Interviewer: How does an antibody hold a surface where greasy helix side chains lie among arginines and lysines? The target is a DUF4154 domain-containing protein from Aliivibrio, and the binder is an Fv, numbered sequentially along each chain.

Target: MHKLWVCFVFAFSLFMTSFTLQANESDVKDHNLKAVYLFRFAFLTNWNEFIPTDKRYNFCAESLSDVSNTLKKLIDTKPDNATFIAFNVSQSSELSRCHIVYTIQKDPQKIAMLKKQMPHALLVGEGKEFIQAGGMIAFIKRNNRIKPLINIEQVTLAGLSLRSQLLSVSDIVKEETR

Starting design: VH: QVQLVQSGAEVKKPGSSVKVSCKASGGNFIDYVNSWVRQAPGQGLEWMGWIDPRHDAANYAQKFQGRVIITADESSNTAYMELNSLKSEDTAVYYCAKDESFLAGLDFDDDHEGLEIWGQGTMVTVSS VL: DIVLTQTPLSLPVSLGDQASISCRSSQSLLDDFGDTYLHWYLQKPGQSPKLLIYKASNRFSGVPDRFSGSGSGTDFTLKISRVEAEDLGVYFCSQNIHAPSITFGAGTKLELK

Backbone model:
Amino acid sequence: MHKLWVCFVFAFSLFMTSFTLQANESDVKDHNLKAVYLFRFAFLTNWNEFIPTDKRYNFCAESLSDVSNTLKKLIDTKPDNATFIAFNVSQSSELSRCHIVYTIQKDPQKIAMLKKQMPHALLVGEGKEFIQAGGMIAFIKRNNRIKPLINIEQVTLAGLSLRSQLLSVSDIVKEETR
Amino acid sequence: QVQLVQSGAEVKKPGSSVKVSCKASGGNFIDYVNSWVRQAPGQGLEWMGWIDPRHDAANYAQKFQGRVIITADESSNTAYMELNSLKSEDTAVYYCAKDESFLAGLDFDDDHEGLEIWGQGTMVTVSS
Amino acid sequence: DIVLTQTPLSLPVSLGDQASISCRSSQSLLDDFGDTYLHWYLQKPGQSPKLLIYKASNRFSGVPDRFSGSGSGTDFTLKISRVEAEDLGVYFCSQNIHAPSITFGAGTKLELK
Repeated sequence: MHKLWVCFVFAFSLFMTSFTLQANESDVKDHNLKAVYLFRFAFLTNWNEFIPTDKRYNFCAESLSDVSNTLKKLIDTKPDNATFIAFNVSQSSELSRCHIVYTIQKDPQKIAMLKKQMPHALLVGEGKEFIQAGGMIAFIKRNNRIKPLINIEQVTLAGLSLRSQLLSVSDIVKEETR
Repeated sequence: QVQLVQSGAEVKKPGSSVKVSCKASGGNFIDYVNSWVRQAPGQGLEWMGWIDPRHDAANYAQKFQGRVIITADESSNTAYMELNSLKSEDTAVYYCAKDESFLAGLDFDDDHEGLEIWGQGTMVTVSS
Repeated sequence: DIVLTQTPLSLPVSLGDQASISCRSSQSLLDDFGDTYLHWYLQKPGQSPKLLIYKASNRFSGVPDRFSGSGSGTDFTLKISRVEAEDLGVYFCSQNIHAPSITFGAGTKLELK
């Protein structure tokens, strides 16, 4: 009785550790790359009159995603250039000081609320659905590579523009006419 | 240190194609942009295009649009430049180079710009 | 396309001379972020080009301090305070302010009198 139970527990533990190691390597690479993009977006954006006077950018993210947690760890190593701010979309807070906003939201009403609260922030999310919902930059996968998808019109409406270096490696949303 | 080693010299007939390889060592190919520049005998440098394997992006100079294809093979750590419909004017040395003008790798404080490391060059002669 | 005009096209020197090479751009190479996208290369005879100066004035790793770059906007200068034999070759300026495009000047040949 006890020997069979110990064998099942040991086999399950070995199986689970193997899966977590493989998942961690793939997920860490993707999270690291997206966190690097988020950080670099601040320095690839022309902020116009919204540029911070102390050259420190506020990186605002919902604290419940793997990308947000990775970004926080990254920013904690770079205190001279960046401040990490966790936020909750359902709780009003002083979000007007955000420069870069990362969200997993894809609901158009929530995206519109973020844009109203932060009219001059650069809103970054996941997938083409985020762009369709009114987002500005979304991470997509093409040929198993993380790639930015950018709606330039939405960036311009926020009073911002992006360096040609970023645009040259990104997919650009084609404007739809009536 | 990244090193770029190109394939050997080639002699081609007009109307044919050439495919020049550029193998990287001392670093991963996916971590940088690979630019291609040519130099006709006694002439200056002419940018042809680049590939960014990380972003699955390639861009070409207008003069070569439609004739040049730049590709990458991540498994062999090698980039390729293929030039089609060759003319005698395409006789040149073809260089690959590591380009730091874009978001490369995971470095946050890359303050470098320009073509930092060049391959040895590949002479392509187009004659009948 | 942005045109880079180098002067002179040929610069005869004696070893130990000071040398000055000019590059003029048809458009400003200063971006909205305060960066200048002008770079200098040296191609020695029979060799590949090598990066000397990036962003107008920054020496690349391993480049001797006798090389200096200056300028902003459209007018740029490369100076060599004391020319050595290893400095002979063709100098190119290059710009990449509007990705993806890269252009080069026609080159300046630094050669012995």

Designer: It has to cover nonpolar patches while accommodating the charges beside them. All structures and binding effects here are model predictions, not experimental findings.

Interviewer: Take H to K at heavy-chain position 55 and L to D at 103. H55 hydrogen-bonds to target Y37 and K147 and touches V169; L103 rests against Y37 and R40. Better binder or worse?

Designer: A far worse one, by prediction. No reliable pose emerges. Lysine near K147 and a charge replacing leucine could both be costly.

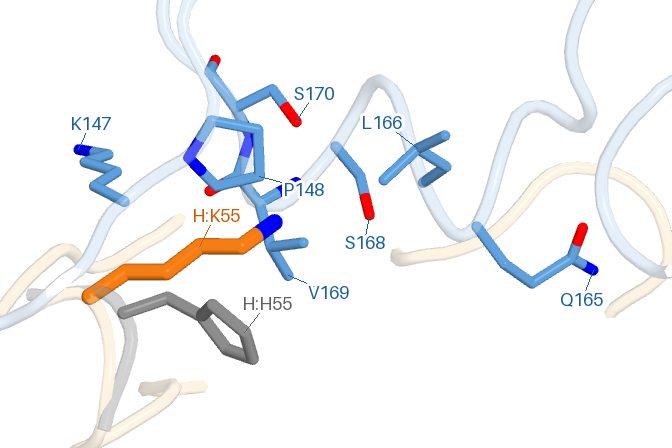
Heavy-chain H to K at position 55, overlaid on the earlier pose near target K147 and V169, with the old side chain gray, the new orange and target residues blue. In every panel, a dashed line is a polar contact in that particular model; some don't hold up in repeat predictions, and the text doesn't count them.

Interviewer: Is the binder improved by heavy-chain R to W at 54, A to R at 57 and F to Y at 108, plus light-chain F to Y at 33? R54 grazes target L33 and R145, A57 grazes K147, F108 meets F39, and F33 lies against L44 through N46 and R163.

Designer: It appears not; predicted binding worsens sharply. The pose is uncertain, and no single change can be blamed.

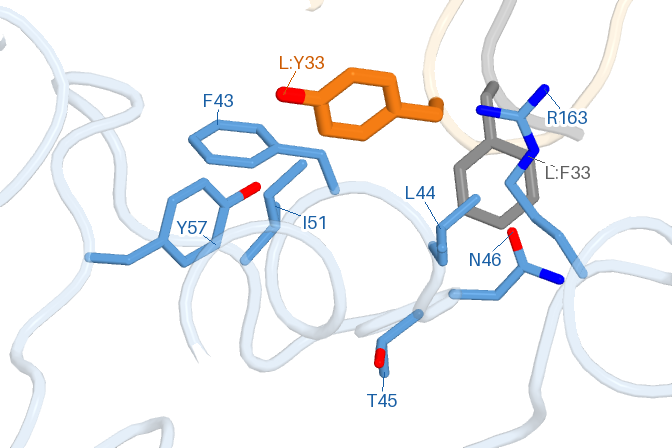
Light-chain F to Y at position 33, near target L44, N46 and R163.

Interviewer: How does L to S at heavy-chain 103, with D to Q at light-chain 35, rank? The leucine touches target Y37 and R40, and the aspartate pairs with R163.

Designer: Below the reference, our best design so far, in predicted binding. There is no dependable pose, but giving up both nonpolar bulk and a salt bridge is a plausible cause.

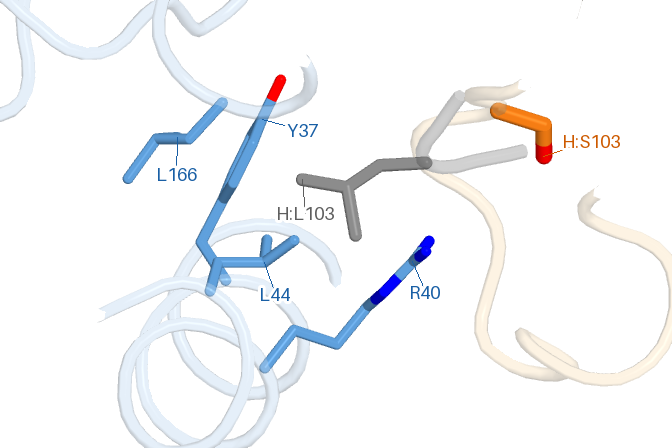
Heavy-chain L to S at position 103, near target Y37 and R40.

Interviewer: Could R to F at heavy-chain 54 alone, where arginine skims target L33 and R145, tighten the hold?

Designer: Yes, a tighter hold is predicted, and this mutant becomes the reference. F54 settles against L33, and heavy-chain A57 gains contact with V169. Removing a positive charge beside R145 probably helps too.

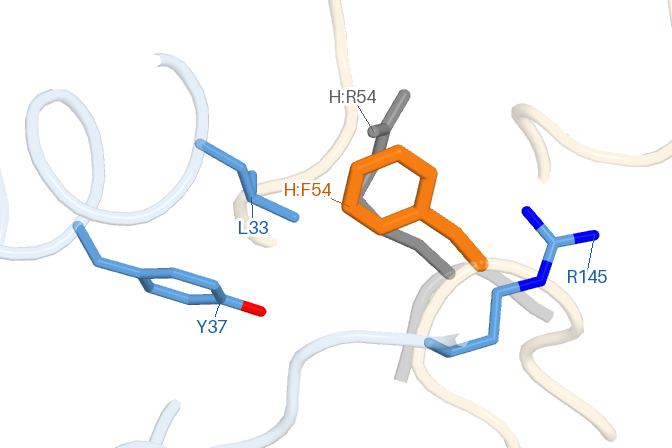
Heavy-chain R to F at position 54, near target L33 and R145.

Interviewer: Would heavy-chain N to I at 34, G to V at 105 and D to E at 109, with light-chain F to N at 33, hurt the grip? N34 and D109 have no lasting contact, G105's backbone bonds to target R40, and F33 covers L44 through N46 and R163.

Designer: No, the predicted grip improves, so all four carry forward. The pose shifts, N33 hydrogen-bonds to target Y57, and heavy-chain W50 reaches V169, while heavy-chain D56 leaves N143 and K147. None of the three new heavy-chain residues touches the target steadily. The repositioning may explain the gain, but credit cannot be divided.

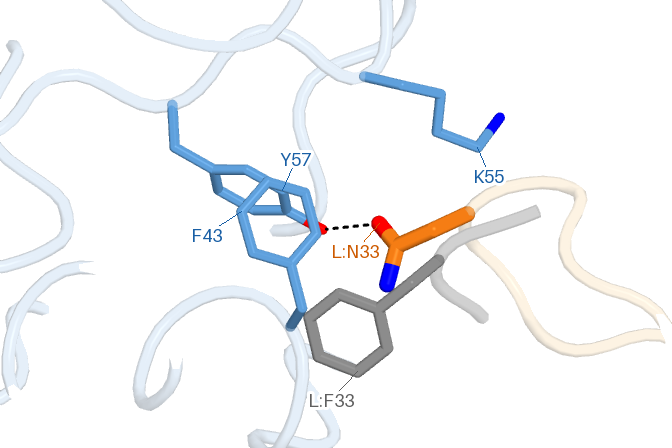
Light-chain F to N at position 33, with the old binder overlaid on the new pose, near target K55 and Y57.

Interviewer: Should I order H to F at heavy-chain 55 with D to S at light-chain 32? H55 bonds to target Y37, and D32 touches I51.

Designer: The prediction says no; binding drops steeply. F55 touches Y37 without the hydrogen bond, S32 only brushes I51, and heavy-chain D56 loses a salt bridge to R142. Each loss may contribute.

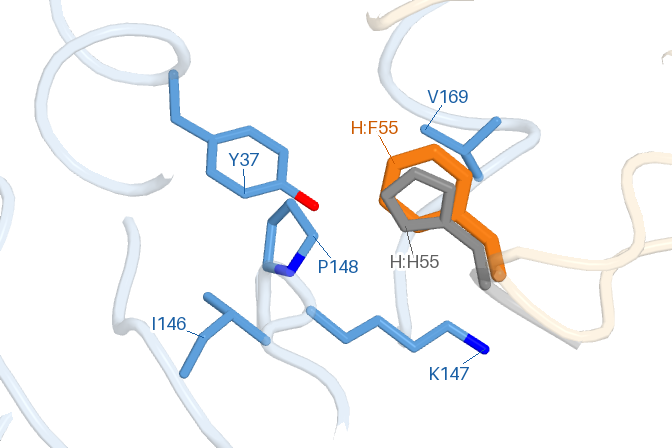
Heavy-chain H to F at position 55, near target Y37, K147 and V169.

Interviewer: And H to F at heavy-chain 55 by itself, replacing that partner of Y37?

Designer: A worse binder in the model, though less drastically, suggesting the light-chain change added harm. Phenylalanine contacts Y37, K147, P148 and V169, but its ring cannot replace histidine's hydrogen bond, which is likely what matters.

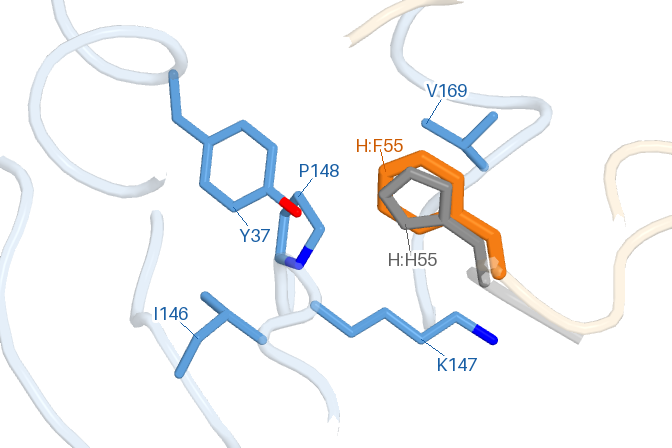
Heavy-chain H to F at position 55 alone, near target Y37 and P148.

Interviewer: Is the binder improved by H to Q at light-chain 98, whose backbone bonds to target S164?

Designer: It appears not; predicted binding is about the same, and the reference stays. The bond survives, presumably because it needs no particular side chain.

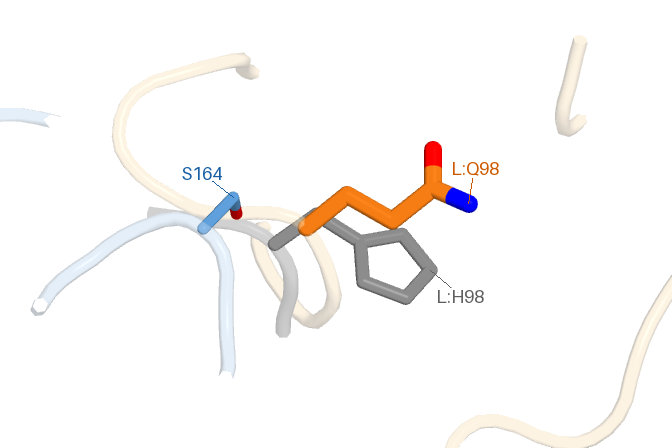
Light-chain H to Q at position 98, beside target S164.

Interviewer: Where does I to N at heavy-chain 30 rank? The isoleucine leans on target R145.

Designer: Level with the reference, as modelled, so it is not adopted. Asparagine loses that contact, which seems to be worth little.

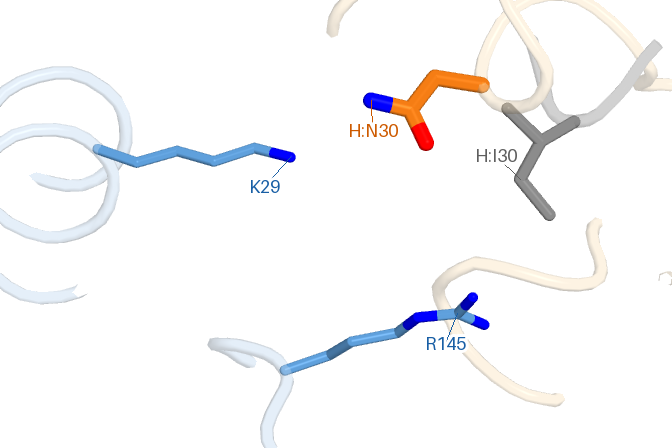
Heavy-chain I to N at position 30, near target K29 and R145.

Interviewer: Could A to Y at heavy-chain 104, with Y to R at light-chain 37, tighten the hold? The alanine grazes target R40, and the tyrosine bonds to and lies against R163.

Designer: No, a much looser hold is predicted. Y104 only skims R40 and V169, while R37 puts positive charge beside R163. Repulsion is a likely culprit, though the changes come together.

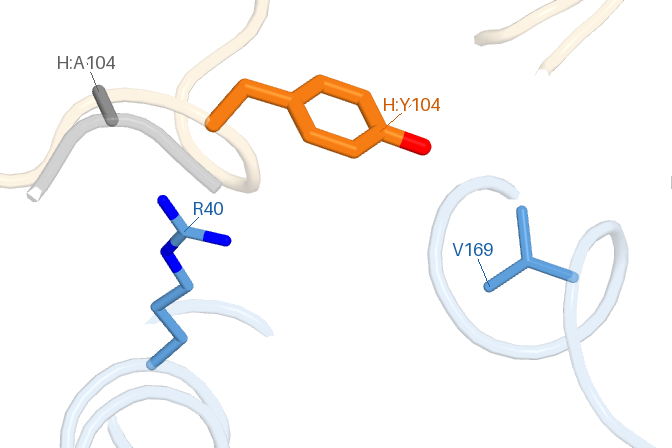
Heavy-chain A to Y at position 104, with the old binder overlaid on the new pose, near target R40 and V169.

Interviewer: Would heavy-chain F to Q at 54 and F to I at 108 hurt the grip? F54 contacts target L33 and R145; F108 contacts F39 and K78.

Designer: No, they are predicted to improve it, giving a new reference. The pose shifts: I108 nestles against F39, R40 and F43, and heavy-chain L103 reaches V36, while Q54 only brushes L33 and R145. Branched isoleucine may fit the helix better, though neither change is isolated.

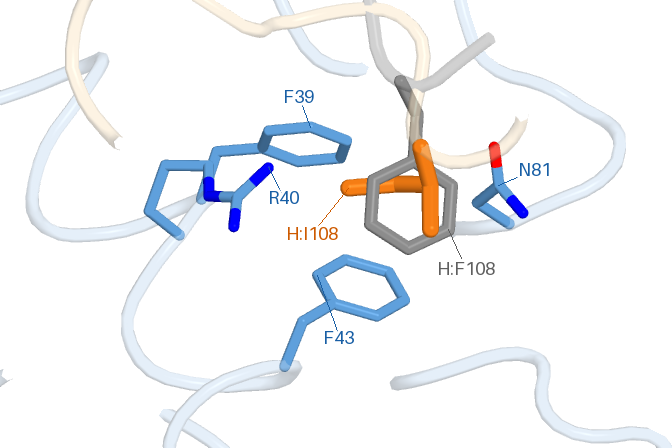
Heavy-chain F to I at position 108, with the old binder overlaid on the new pose, near target F39, R40 and F43.

Interviewer: Is P to I at heavy-chain 53 worth ordering? Proline's backbone bonds to target R145. Better or worse?

Designer: Neither; predicted binding is about the same, and proline stays. Isoleucine keeps the backbone bond, so the side chain seems secondary.

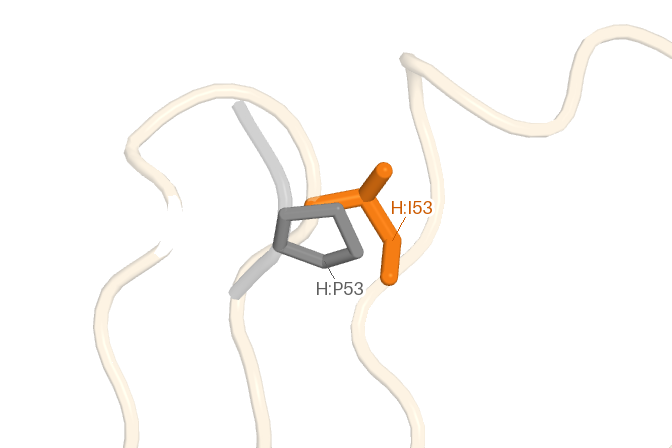
Heavy-chain P to I at position 53, with no target residue close enough to draw.

Interviewer: How about D to Q at heavy-chain 111 with H to E at light-chain 98? D111 forms a salt bridge with target R40, and H98 has its backbone bond to S164.

Designer: A far worse binder, by prediction. E98 keeps its bond, but Q111 hardly reaches R40, and heavy-chain I108 loses F43. Since glutamine is tolerated at 98, I suspect the broken salt bridge, without clearing the glutamate.

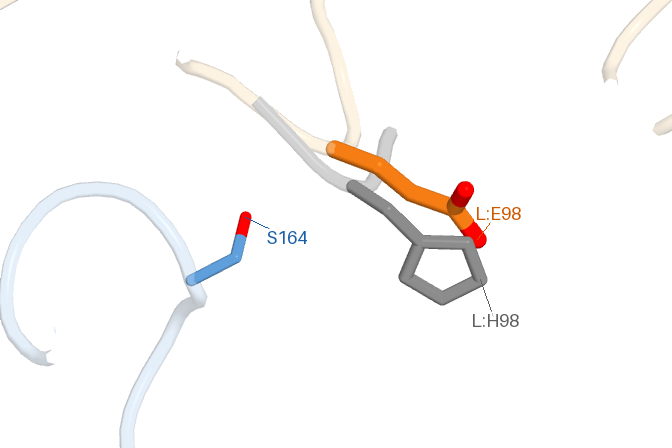
Light-chain H to E at position 98, beside target S164.

Interviewer: Is the binder improved by Q to A at heavy-chain 54, where glutamine lightly touches target L33 and R145?

Designer: It appears not; predicted binding worsens. Alanine only grazes R145 and no longer reaches L33. Such faint contacts hardly explain the drop, though some reach may be useful here.

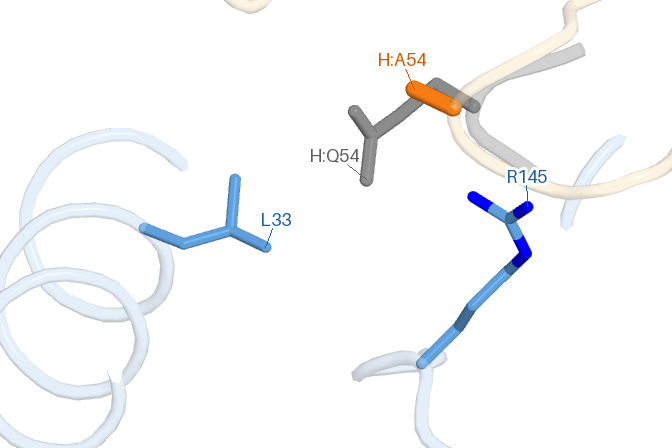
Heavy-chain Q to A at position 54, near target L33 and R145.

Interviewer: Which design comes out best overall?

Designer: The mutant with heavy-chain I34, Q54, V105, I108 and E109 and light-chain N33. It is predicted to bind far better than the start, with a confidently modelled interface.

Final design: VH: QVQLVQSGAEVKKPGSSVKVSCKASGGNFIDYVISWVRQAPGQGLEWMGWIDPQHDAANYAQKFQGRVIITADESSNTAYMELNSLKSEDTAVYYCAKDESFLAVLDIEDDHEGLEIWGQGTMVTVSS VL: DIVLTQTPLSLPVSLGDQASISCRSSQSLLDDNGDTYLHWYLQKPGQSPKLLIYKASNRFSGVPDRFSGSGSGTDFTLKISRVEAEDLGVYFCSQNIHAPSITFGAGTKLELK

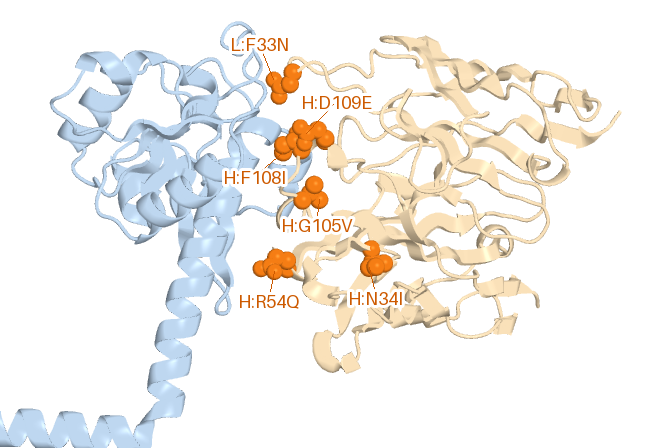
The final complex, with the target pale blue, the binder pale orange and side chains differing from the start as orange spheres.

Interviewer: So what does this target want?

Designer: The predictions favor nonpolar heavy-chain residues at 102, 103, 106 and 108 along the target helix from L33 to L44, with heavy-chain W50 and A57 against V169. Around them, acids meet positive charges: heavy-chain E74 with R145, D107 with K78, D111 with R40 and E113 with R163. They favor histidine at heavy-chain 55 to bond with target Y37, and an uncharged side chain longer than alanine at 54. Light-chain Y37 rests on R163, while light-chain 96, 98 and 99 make backbone bonds along R163 to Q165.

Avoid phenylalanine at heavy-chain 55. On the weaker evidence of combined changes, also avoid polar replacements for heavy-chain L103, removing salt-bridging acids, and adding positive charge beside the target's arginines and lysines.